The target was bacterial shikimate kinase.

Target sequence: MRKILYILIGPKGSGKTYIGSRINKNTDIKFLRVEPIWLKLAPGENGWETVEKEIDHEFQQHSRVMIESLGAGEGFNQMYSSLKNKYEIKLVKIYTDLEECLRRVRNRDNSEHIPVSDDKVEEYNKIAASINHKWDAIIDNNSLATDEHILRVINSI

Starting minibinder sequence: GIDRVVRDFKEYAREMGEEAERLAKLLRDILEEFRRRGLKVNVQYARVYALENGDYTLVLYARSNDPRSVAEARRVLKVFDKESGVKLVLMILN

All structures and binding outcomes described here were computed, and none was measured.

## Round 1: N53M

The edit N53M changed binder Asn53, a loop residue that rested against target Tyr124. With this variant, binding was expected to increase relative to the starting design. Met53 kept Tyr124 and also reached target Leu70, Ala72, Gly73 and Ile127, suggesting that a longer, nonpolar side chain suited this largely hydrophobic patch. The salt bridge to target Lys120 also shifted from binder Asp81 to Asp55. This variant became the template, the design on which further edits were made.

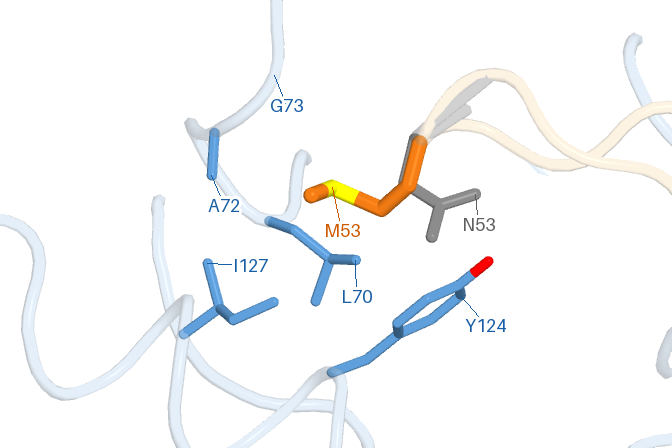
N53M, with the old side chain in gray, the new one in orange, and target Leu70, Ala72, Gly73, Tyr124 and Ile127 in blue. These views use one predicted model apiece and draw its polar contacts as dashes; a bond that most other predictions lack is treated as absent in the text.

## Round 2: L51H

Leu51, in the binder's first strand, lay against target Ile114 and Tyr124. L51H was predicted to leave the strength of the interaction about the same. His51 retained both contacts and added packing and a hydrogen bond with target Lys12. Its ring probably filled the space about as well as leucine, with no net benefit from the new bond. The template kept Leu51.

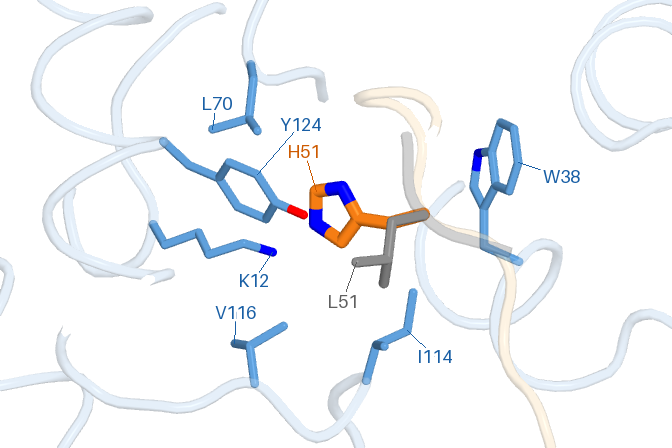
L51H near target Lys12, Ile114 and Tyr124.

## Round 3: D55W

D55W replaced Asp55 in the binder's second strand, which formed a salt bridge with target Lys120 and a hydrogen bond with Tyr124. The variant's modelled interaction lost strength against the template. Trp55 traded those bonds for packing against target Tyr124 and Ile127, while binder Tyr49 lost target Ile114 and binder Met53 lost target Gly73. The bulky ring may have disturbed its neighbors, and the edit was dropped.

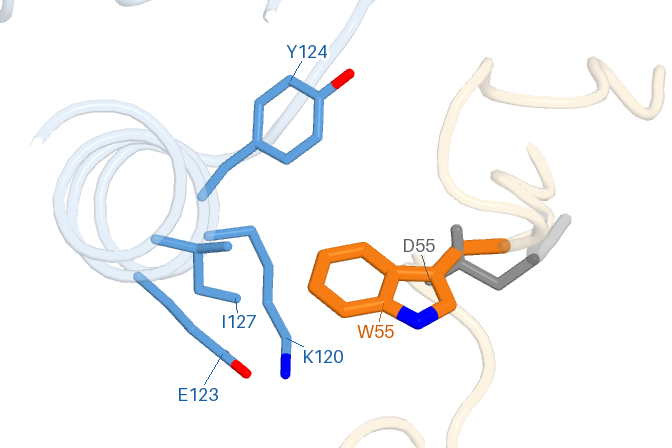
D55W beside target Lys120, Glu123, Tyr124 and Ile127.

## Round 4: M53G

Binder Met53 spanned target Leu70, Ala72, Gly73, Tyr124 and Ile127. Once M53G was introduced, the design became a far weaker binder in the prediction. Gly53 only grazed Tyr124, and binder Glu52 lost its backbone hydrogen bond to target Trp48. Removing the side chain likely uncovered the hydrophobic patch and loosened the loop. Met53 stayed.

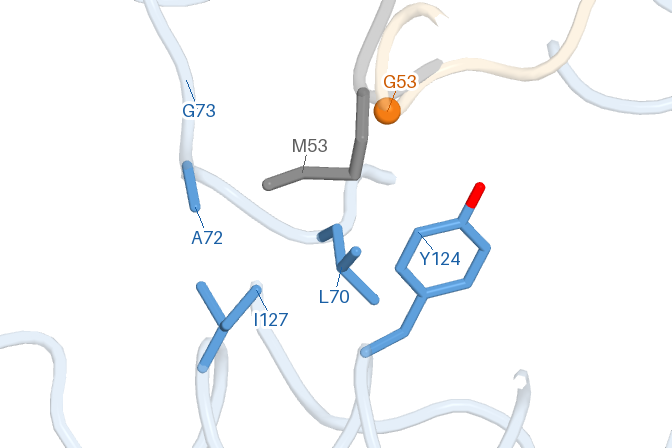
M53G facing target Leu70, Ala72, Gly73, Tyr124 and Ile127.

## Round 5: L51V

L51V shortened the binder strand residue that contacted target Ile114 and Tyr124. Binding of this variant was expected to decrease relative to the template. Val51 made only glancing contact with target Trp38, Ile114 and Tyr124, and the adjoining binder loop lost its backbone hydrogen bond to target Trp48 and its contact with Gly73. Since polar histidine had been tolerated, reach seemed to matter more here than hydrophobicity alone. The edit was not kept.

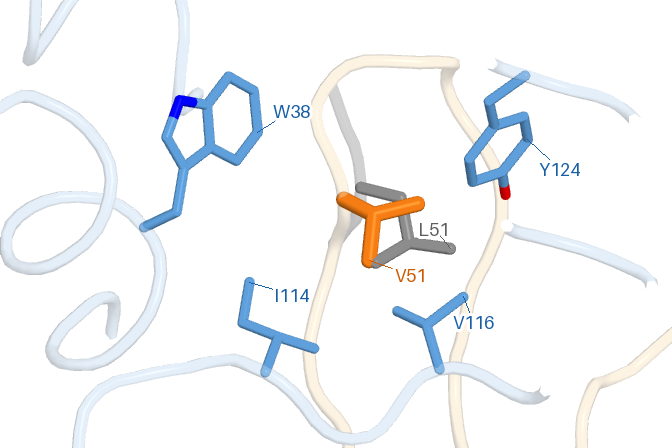
L51V among target Trp38, Ile114, Val116 and Tyr124.

## Round 6: K87S

Lys87, in the binder's third strand, pressed against target Lys120, bringing two positive charges close together. The main point about K87S was that it greatly strengthened the predicted interaction. Ser87 still touched Lys120 and formed hydrogen bonds with the backbone and side chain of target Ser117. Binder Lys78 also gained a salt bridge with target Asp119. Relief of charge repulsion and the new polar contacts plausibly both helped. The template now carried N53M/K87S.

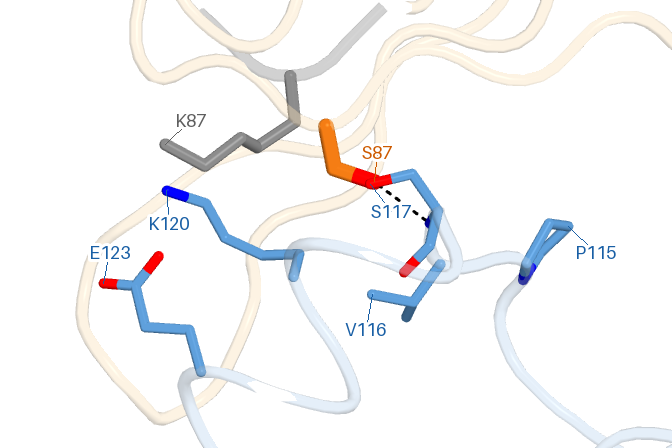
K87S alongside target Val116, Ser117 and Lys120.

## Round 7: D55G

D55G removed the side chain of binder Asp55, which bonded to target Lys120 and Tyr124 but now also sat near the similarly charged target Glu123. The computed interaction roughly kept the strength of the template. Gly55 had no lasting target contact, and binder Asp81 took over the salt bridge to Lys120. That exchange and reduced repulsion may have offset the losses. The result also suggested that tryptophan's earlier cost came from its bulk, although the templates differed. Asp55 was retained.

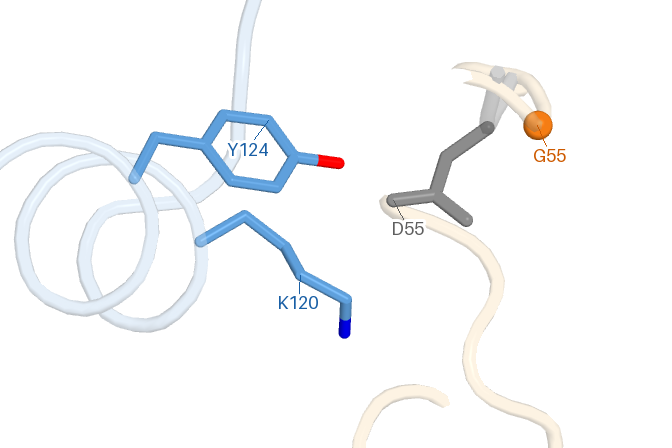
D55G opposite target Lys120 and Tyr124.

## Round 8: T57W

Thr57, in the binder's second strand, made a hydrogen bond to the backbone of target Pro115. With T57W in place, the design was predicted to become a much weaker binder. Trp57 also bonded to that backbone and packed against target Leu39, Ile114 and Pro115. However, binder Ser87 lost its bond to the target Ser117 backbone, and binder Lys78 lost its salt bridge. Accommodating the large ring probably displaced other parts of the interface, despite the added local contact. The template was unchanged.

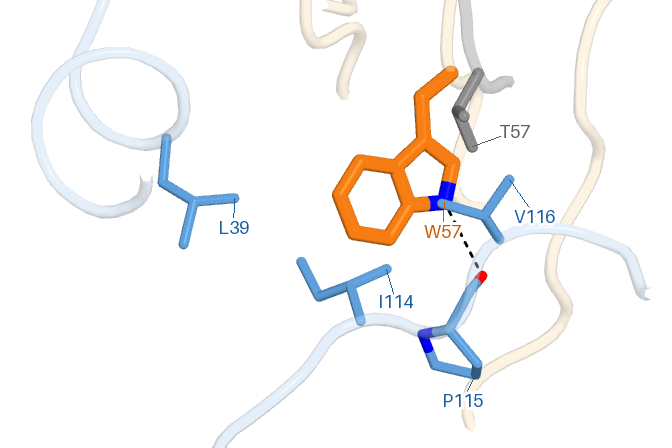
T57W near target Leu39, Ile114, Pro115 and Val116.

## Round 9: D81Y

Asp81, in the binder's third helix, was hydrogen-bonded to target Ser117. For the D81Y variant, binding was expected to fall below that of the template. Tyr81 instead leaned on target Asp119 and formed a hydrogen bond with Glu123. These contacts may not have repaid the loss of the Ser117 bond and of a negative charge near target Lys120. Asp81 stayed.

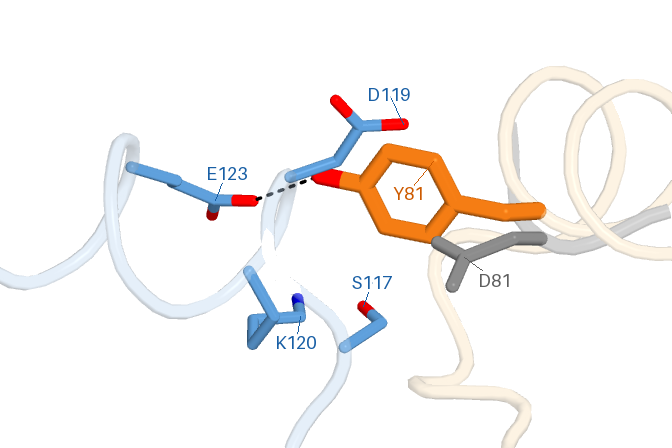
D81Y with target Ser117, Asp119, Lys120 and Glu123.

## Round 10: V89S

Val89, in the binder's third strand, sat against target Pro115 and Val116. What mattered about V89S was that it sharply weakened the modelled interaction. Ser89 merely brushed those residues and Ser117, while binder Lys78 lost its salt bridge and binder Ser87 its bond to the target Ser117 side chain. A small polar group was probably a poor match for this nonpolar stretch of the target loop. The edit was set aside.

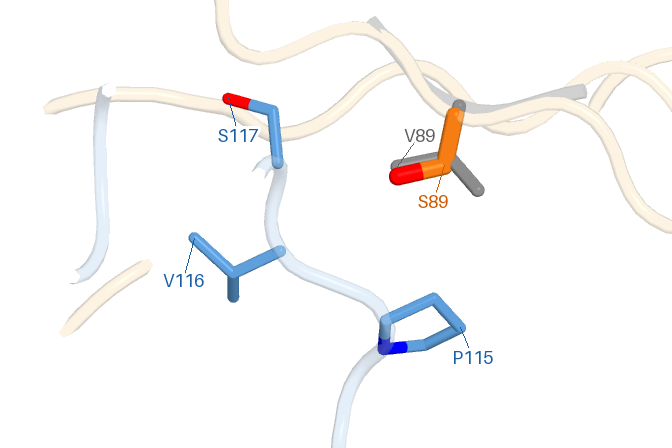
V89S beside target Pro115, Val116 and Ser117.

## Round 11: E52M

E52M altered binder loop residue Glu52, which nestled against target Trp38, Trp48 and Leu70. Glu52 also formed hydrogen bonds with target Ser69 and the Leu70 backbone, plus a backbone hydrogen bond with Trp48. The variant's predicted interaction held about the strength of the template. Met52 lacked those bonds and packed against target Val34, Glu35, Trp38, Trp48 and Ile114. This packing apparently compensated for the lost polar contacts, but the template kept Glu52.

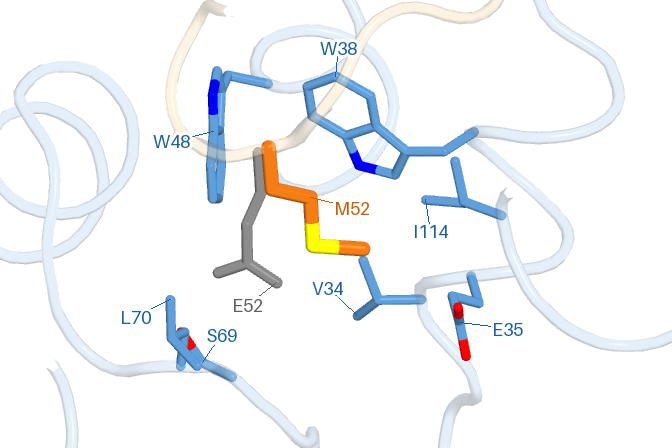
E52M among target Val34, Glu35, Trp38, Trp48, Ser69, Leu70 and Ile114.

## Round 12: L51A

In the current template, binder Leu51 rested on target Tyr124. Once L51A was introduced, the design was computed to be a far weaker binder. Ala51 no longer reached Tyr124 and scarcely met target Trp38 and Ile114, and binder Tyr49 lost its contact with Ile114. This supported a need for size at this strand position: histidine had matched leucine, valine had fallen short, and alanine fell well short. Leu51 remained.

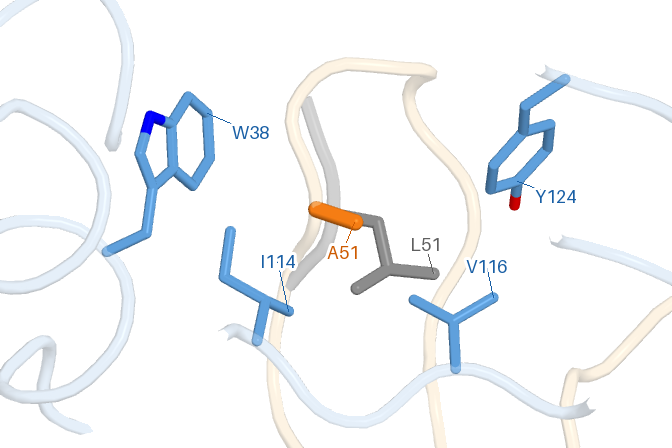
L51A facing target Trp38, Ile114, Val116 and Tyr124.

## Round 13: V89A

V89A trimmed the binder strand residue that covered target Pro115 and Val116. Binding was expected to decrease relative to the template. Ala89 held on to Pro115 but lost Val116, and binder Lys78 and Ser87 lost the same bonds as with V89S. Keeping some nonpolar packing may explain why alanine cost less than serine. The template retained Val89.

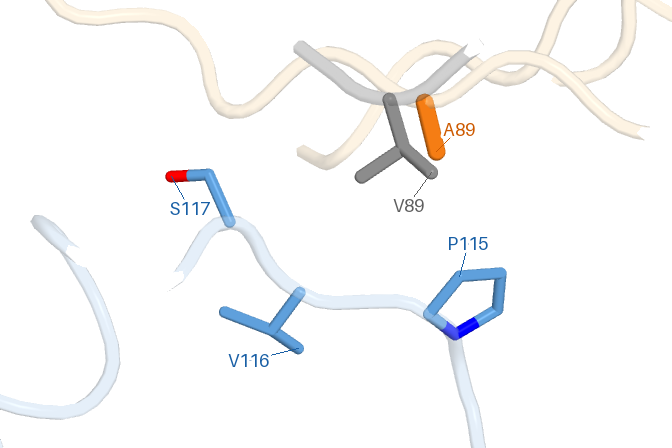
V89A next to target Pro115, Val116 and Ser117.

## Round 14: S87H

Binder Ser87 was hydrogen-bonded to target Ser117 and touched Lys120. The predicted effect of S87H was to weaken the interaction. His87 packed against target Val116, Ser117 and Lys120 and kept the bond to the Ser117 backbone, but both it and binder Asp81 lacked bonds to that residue's side chain. The ring may have crowded a polar site better suited to serine. The edit was not carried forward.

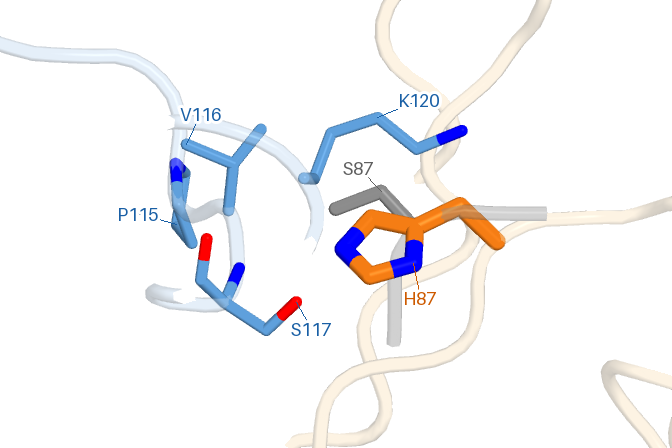
S87H alongside target Pro115, Val116, Ser117 and Lys120.

## Round 15: T57S

T57S removed a methyl group from binder Thr57, the strand residue bonded to the backbone of target Pro115. The modelled interaction gained strength over the template. Ser57 preserved the bond, and binder Leu51 gained contact with target Val116, although binder Met91 lost Pro115 and binder Ser87 lost its bond to the target Ser117 side chain. These mixed changes did not clearly explain the gain, but together with T57W they suggested that space here was limited. The edit was kept.

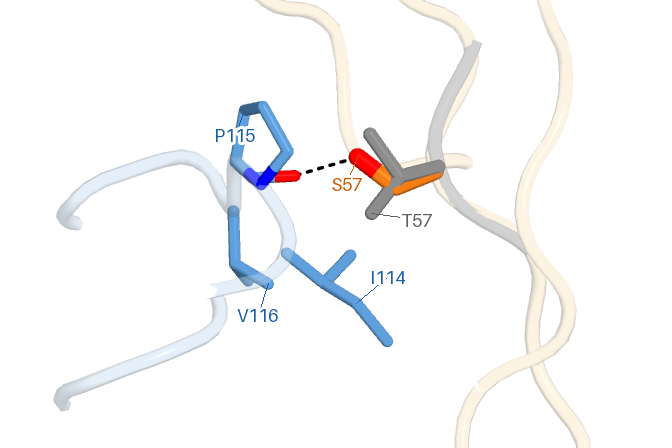
T57S near target Ile114, Pro115 and Val116.

## The final design and what the target favored

The best design carried N53M/T57S/K87S. It was predicted to bind far more strongly than the starting design, and its interface was modelled with confidence.

Final sequence: GIDRVVRDFKEYAREMGEEAERLAKLLRDILEEFRRRGLKVNVQYARVYALEMGDYSLVLYARSNDPRSVAEARRVLKVFDKESGVSLVLMILN

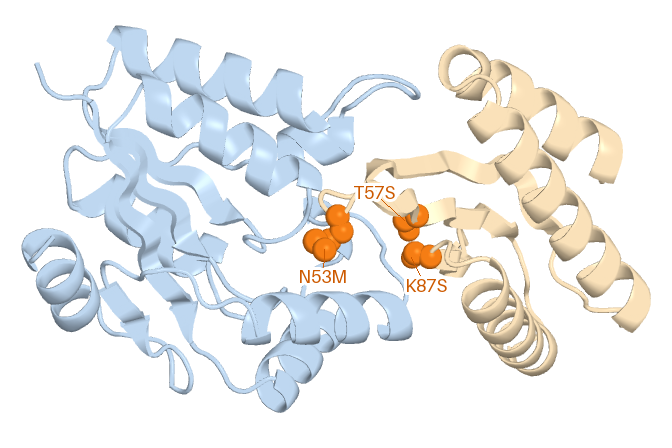
The final complex, with the target in pale blue, the binder in pale orange, and the side chains that differ from the start as orange spheres.

The predictions favored side chains large enough to cover the target's nonpolar surfaces. On the binder, that meant methionine at 53 for the patch around target Leu70, Tyr124 and Ile127, leucine or histidine at 51 near target Ile114 and Tyr124, and valine at 89 against target Pro115 and Val116. Every smaller replacement tried at these positions weakened predicted binding.

Along the target loop from Pro115 to Ser117, the predictions favored small hydrogen-bonding residues: serine at binder positions 57 and 87, and aspartate at 81. Binder position 52 accepted either glutamate or methionine, and 55 either aspartate or glycine. The features to avoid were a positive charge at binder position 87, close to target Lys120, and bulky rings at 55, 57, 81 or 87, which lowered predicted binding even as they made new contacts.